Mutants of a minibinder against an alphaproteobacterial response regulator

The target is a response regulator from Alphaproteobacteria, possibly a single domain of it: MARVLVVEDDEAVRDYVSRVLTMHGHSILLAHDGAEAVEQMNAHHFDLLISDIAMPVMDGISLALKVRASRPHVPIILMTGYANERQRAHNLSLLIEGLITKPFTMEQLLSEVGNALKASRERQAKKGDDDGDLMPQSSESQDGMVSSASNSSSD

The starting design is a 67-residue minibinder: PYNFTEKDKARLIQVLREIAKKRPRDEKELLAVVKEMTKGMEKDRREAIIAFYRDESDEFVRFAESN

Here is the predicted structure of the unmutated complex.
Amino acid sequence: MARVLVVEDDEAVRDYVSRVLTMHGHSILLAHDGAEAVEQMNAHHFDLLISDIAMPVMDGISLALKVRASRPHVPIILMTGYANERQRAHNLSLLIEGLITKPFTMEQLLSEVGNALKASRERQAKKGDDDGDLMPQSSESQDGMVSSASNSSSD
Amino acid sequence: PYNFTEKDKARLIQVLREIAKKRPRDEKELLAVVKEMTKGMEKDRREAIIAFYRDESDEFVRFAESN
């Protein structure tokens, strides 16, 4: 079970991916383009990004880098249909978890999603005693949080 | 190619976050950020990280513009 942000401007592809993932126990956040995707990521938590590369406004590679920078533990899968897109994604493969070539089967989609979530779980296990890695962990002394002392992210 | 370890990949991500903050406007400014963020690293590892960002500098400059 994961919450998946699906970013795709083609309604048929977007609906297909959403239906397949919902049938397999995932919950879905939808976006039509990169700008809407940024709105969704600012408003909601999610465990996985799946995005088309070729999108208006903000393409999927730019979106992936933005997510990687702000949410380094969230895995990223890109969808591509063209050779030049595949080359761009391949060159950046060290920063994403998976690449799915269109057209794809349900099995291919589920396999990439499973692999990405497994990789994310393994990274989270390395930091398992700490909260998310976006917070200044362990570096905050009790001194810095006197009033709240809640120490939800403090050392 | 780059032969990155997991520690190197963590550094790649740290550099990416700093690029988002500094918003370099071109390859020269981009690589200045990368070089500053990799000071003190073992030479071959540092050079590999610099090469990665240089080889894809257009993508990372475009990324910086969107932040």

The site is mostly helical. Target L65, L92, L94 and L95 form a hydrophobic patch, accompanied by A69 and the polar K66, R68, R88 and N91. The starting binder meets it mainly with helices 1 and 3. All structures and outcomes here come from computation, and none from an assay. Each mutant is made from the running best, initially the starting design, and compared with it.

The L16F, E56I, F63Y mutant is predicted to have much lower affinity. In the starting design, binder L16 and F63 both rest against target L65 and A69, while binder E56 hydrogen-bonds to target N91. The mutant cannot be placed reliably on the target. Crowding by the larger rings is plausible, but no single mutation can be blamed.

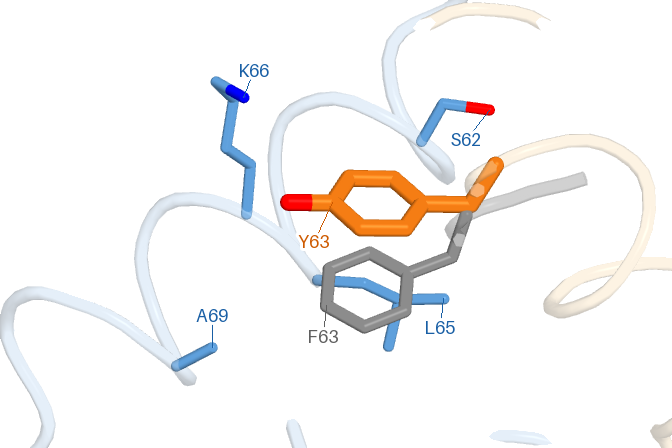
Binder F63Y beside target S62, L65, K66 and A69, with the old side chain gray, the new one orange and target residues blue. These views use one predicted model apiece and draw its polar contacts as dashes; the discussion ignores those that don't recur across predictions.

With E56L, F60S and R62E, binding drops sharply, per the model. Binder F60 had lain against target L65, L92 and L95, binder E56 against target N91 and L92, and binder R62 near the like-charged target R88. No dependable pose emerges. A small polar serine would cover the leucines poorly, though its effect is not separated from the others.

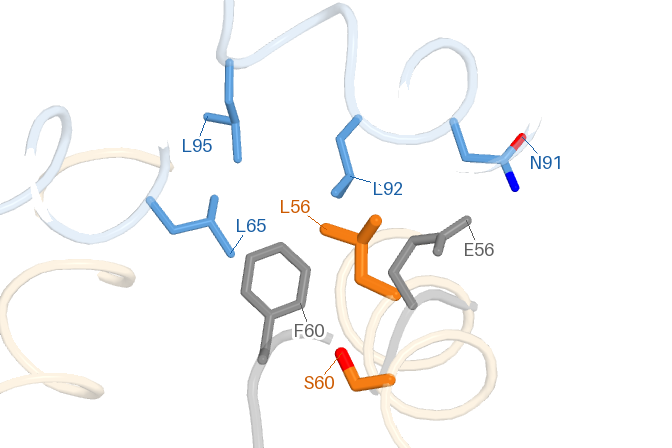
Binder E56L and F60S with target L65, N91, L92 and L95.

Predicted binding, given R17P, rises greatly. In binder helix 1, R17 touched target A69 and hydrogen-bonded to its backbone; proline keeps the contact without the bond. Elsewhere, binder I13 gains contact with target L95, and binder E56 loses its hydrogen bond to target N91. A nonpolar side chain may suit this spot better than a long cation, particularly with target R68 next to A69. R17P is carried forward in the running best.

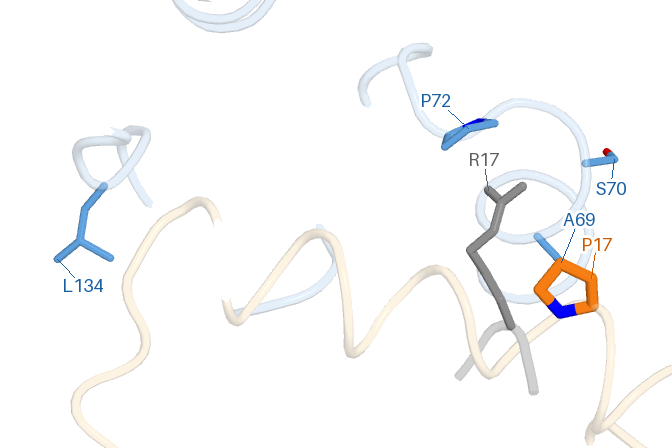
Binder R17P with target A69, S70 and P72.

L12I is an affinity-enhancing change in the prediction. Leucine at this helix 1 position leaned on target L95, whereas isoleucine meets target L94. The pose shifts, and binder I13 gives up its contact with target L95. Both side chains are hydrophobic and equal in size, so the gain probably reflects how their branching fits the leucine patch. L12I joins the running best.

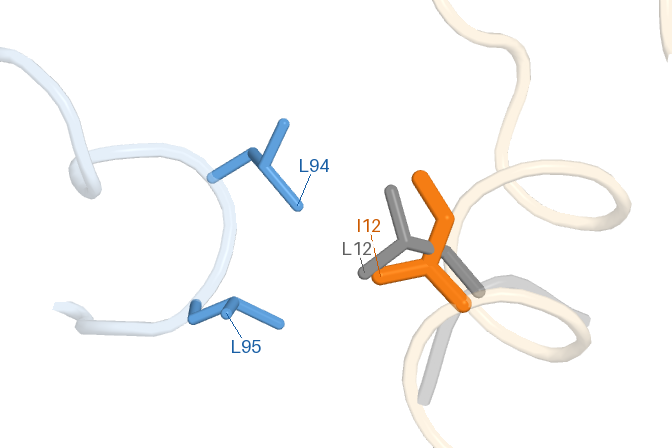
Binder L12I with target L94 and L95.

With E56N, F63M and E65L, binding rises, per the model. All three lie in binder helix 3. N56 keeps contact with target L92 but leaves target N91, and M63 adds target S62 to the phenylalanine's contacts with target L65 and K66. Binder position 65 has no persistent partner before or after. The pose shifts, parting binder L16 from target L65 and breaking the hydrogen bond from binder N67 to target K66. Flexible methionine may follow the target helix better than a rigid ring, but the credit belongs to the set, and all three are carried forward.

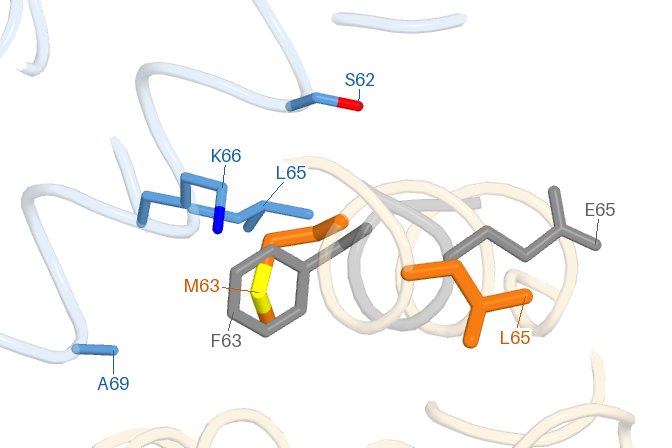
Binder F63M and E65L with target S62, L65, K66 and A69.

P17I is computed to be roughly affinity-neutral. Isoleucine sits against target A69 as proline does, although the pose moves. This suggests that the earlier gain came from replacing arginine with a smaller nonpolar residue, more than from anything peculiar to proline's ring. The running best keeps P17.

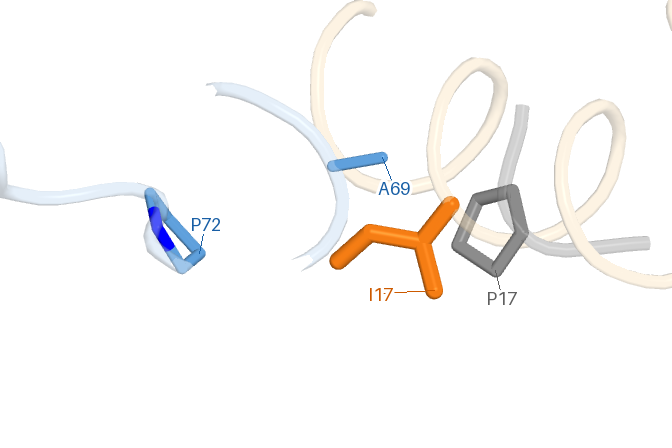
Binder P17I with target A69 and P72.

With K9G, S66N and N67V, modelled binding drops. Binder position 66 still touches target M58 and hydrogen-bonds through its backbone to target K66, and binder position 67 still only grazes those residues. Neither lysine nor glycine at binder position 9 holds a lasting contact. The contacts do not explain the loss, though glycine could destabilize helix 1. None of these mutations is kept.

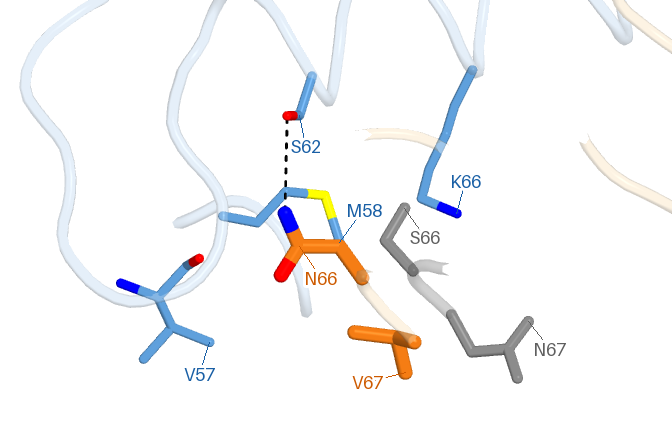
Binder S66N and N67V with target M58, S62 and K66.

Expected binding, given K9S, falls steeply. Binder K9 had no regular partner on the target, while serine touches target I53 in a different pose. The new contact thus belongs to another, less favored arrangement and is no simple addition to the existing interface. K9 stays.

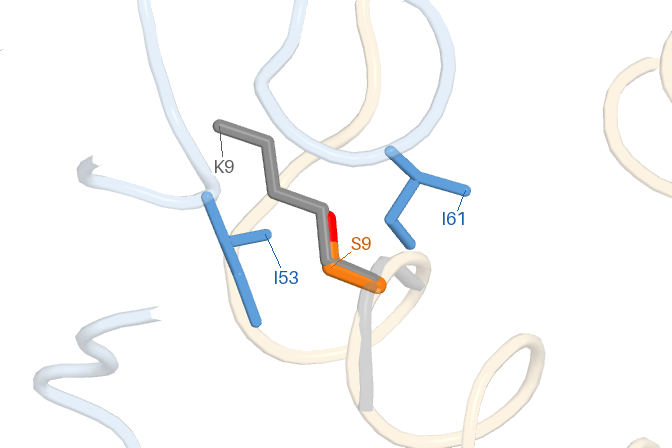
Binder K9S with target I53 and I61.

Together, P1S, I13R and F52L are predicted to be strongly affinity-reducing. Binder P1 had no lasting contact, I13 lay against target R68, and binder F52 spanned target L92, L94 and L95. The mutant has no trustworthy placement. Arginine could bring repulsion near target R68, and leucine could cover less of the patch than phenylalanine, but neither is tested alone.

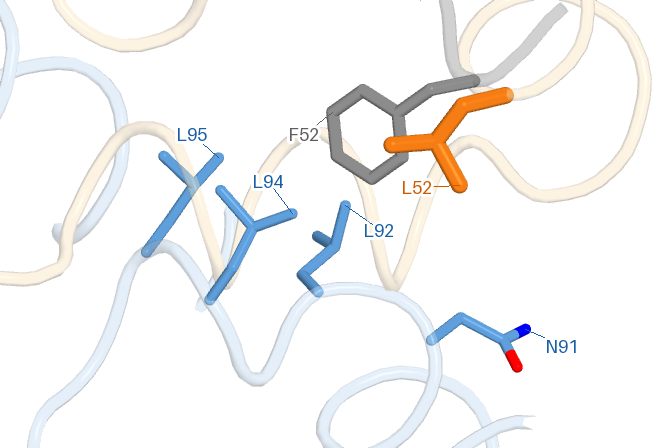
Binder F52L with target N91, L92, L94 and L95.

With F60I, binding drops, per the model. The phenylalanine in binder helix 3 reaches target L65, L92 and L95, whereas isoleucine only brushes target L65. Hydrophobic character alone seems insufficient here: the ring probably supplies the reach needed to bridge these leucines. The running best retains F60.

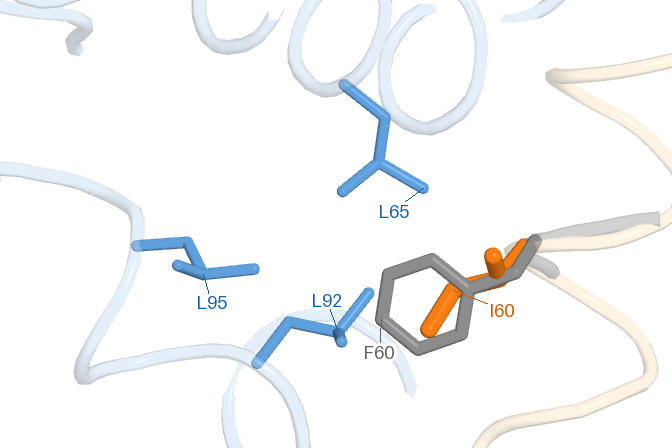
Binder F60I with target L65, L92 and L95.

Predicted binding, given P1H, stays about level. The pose shifts, but neither residue at the binder's N terminus engages the target consistently, which fits the lack of an effect. The mutation is not carried forward.

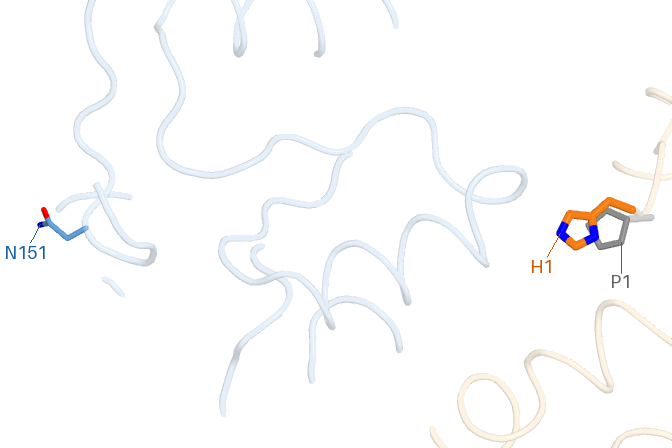
Binder P1H with target N151.

K9L is a strongly affinity-reducing change in the prediction. Where lysine made no sustained contact, leucine lies against target A54 and D59, and the binder takes a different pose. Leucine favors helices, so weaker helix formation is unlikely to be the common reason for the losses at binder position 9.

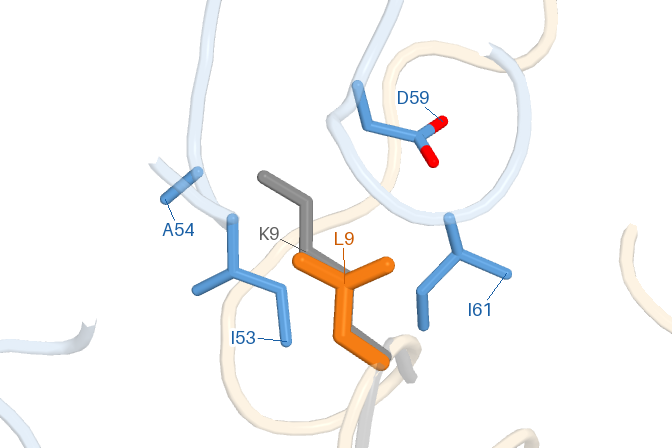
Binder K9L with target I53, A54, D59 and I61.

With R62N, modelled binding holds roughly steady. Binder R62 sits close to target R88, and asparagine removes that pairing of positive charges while just skimming target S62. The apparent repulsion may cost little, perhaps because both long side chains can turn toward solvent. R62 remains in the running best.

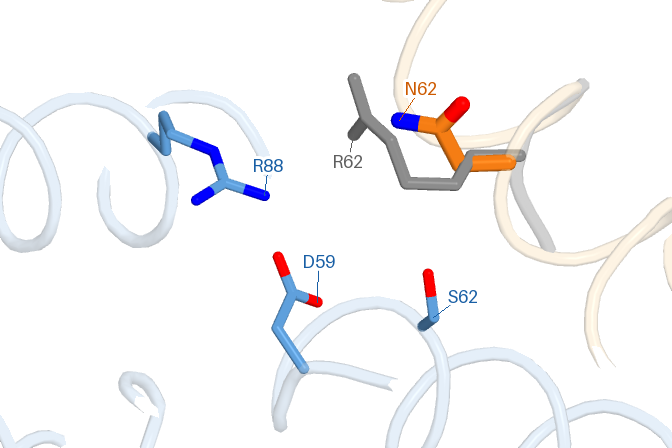
Binder R62N with target D59, S62 and R88.

Computed binding, given F4S, I12Y and Q14I, drops a long way. Binder F4 and I12 both pressed on target L94, while binder Q14 had no stable contact. The mutant's position on the target is uncertain. Shrinking one partner of L94 and enlarging the other could spoil the fit there, though the individual effects are unresolved.

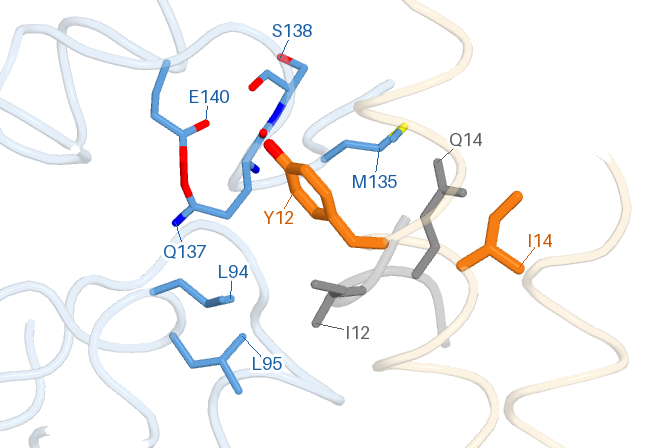
Binder I12Y and Q14I with target L94, L95, M135 and Q137.

K9H is predicted to reduce affinity greatly. The lysine has no persistent target contact to lose, yet with histidine no reliable pose is found. Small polar, aliphatic and aromatic replacements all fare poorly here. Lysine's charge or length may help maintain the binder's fold or orientation, but the contacts leave the reason open.

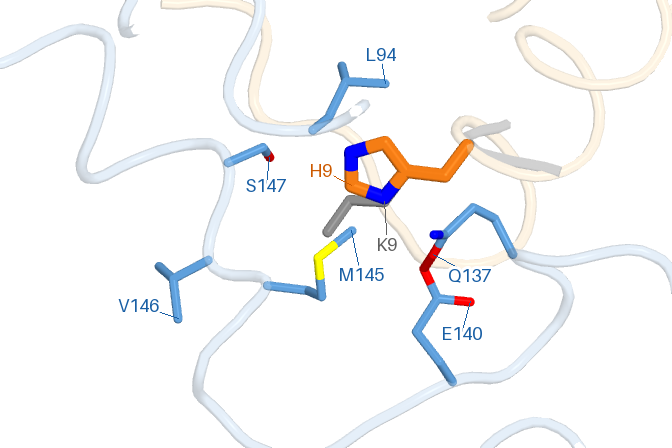
Binder K9H with target L94, Q137, E140 and M145.

With A10E, binding holds about steady, per the model. Neither alanine nor glutamate at this helix 1 position keeps contact with the target, and the added negative charge appears to be tolerated without benefit. The running best is unchanged.

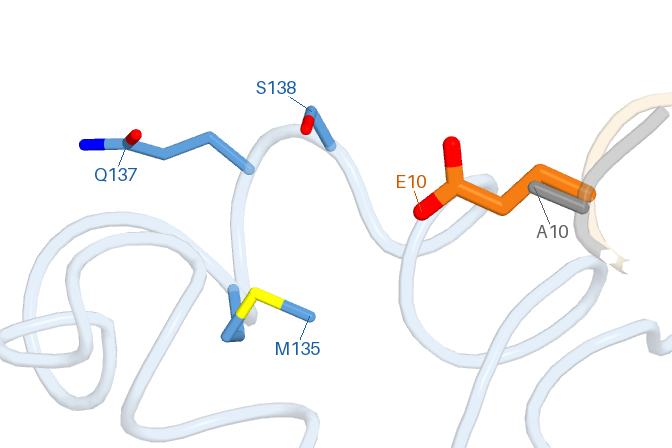
Binder A10E with target M135, Q137 and S138.

The overall best carries L12I, R17P, E56N, F63M and E65L. Its interface is confidently modelled, and it is predicted to bind far better than the starting design.

Its sequence is: PYNFTEKDKARIIQVLPEIAKKRPRDEKELLAVVKEMTKGMEKDRREAIIAFYRDNSDEFVRMALSN

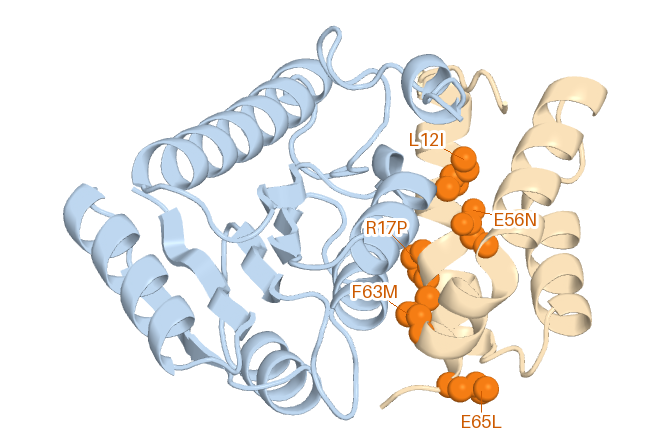
The whole final complex, with the target pale blue, the binder pale orange and side chains that differ from the start as orange spheres.

The predictions favor a binder that covers the target's leucines with well-fitted hydrophobic side chains. Binder F52 spans target L92, L94 and L95, and binder F60 bridges target L65, L92 and L95, where its ring does better than isoleucine. Binder F4 and I12 cover target L94, with isoleucine preferred to leucine at position 12. Binder I13, L16 and P17 lie along target R68 and A69, and position 17 favors a nonpolar proline or isoleucine over arginine.

Around this core, binder E59 forms a salt bridge with target R88, and the backbone of binder S66 hydrogen-bonds to target K66. Binder N56 touches target L92, and binder M63 lies across target S62, L65 and K66. N56 and M63 are supported only as a set with E65L. Binder F4, I13, L16 and F52 are likewise varied only in combinations, and E59 is untested.

The predictions argue against shrinking the binder's core aromatics at positions 4, 52 and 60, most directly at 60, and against replacing binder K9 despite its lack of a lasting contact. P1H, A10E and R62N are tolerated but offer no clear predicted gain.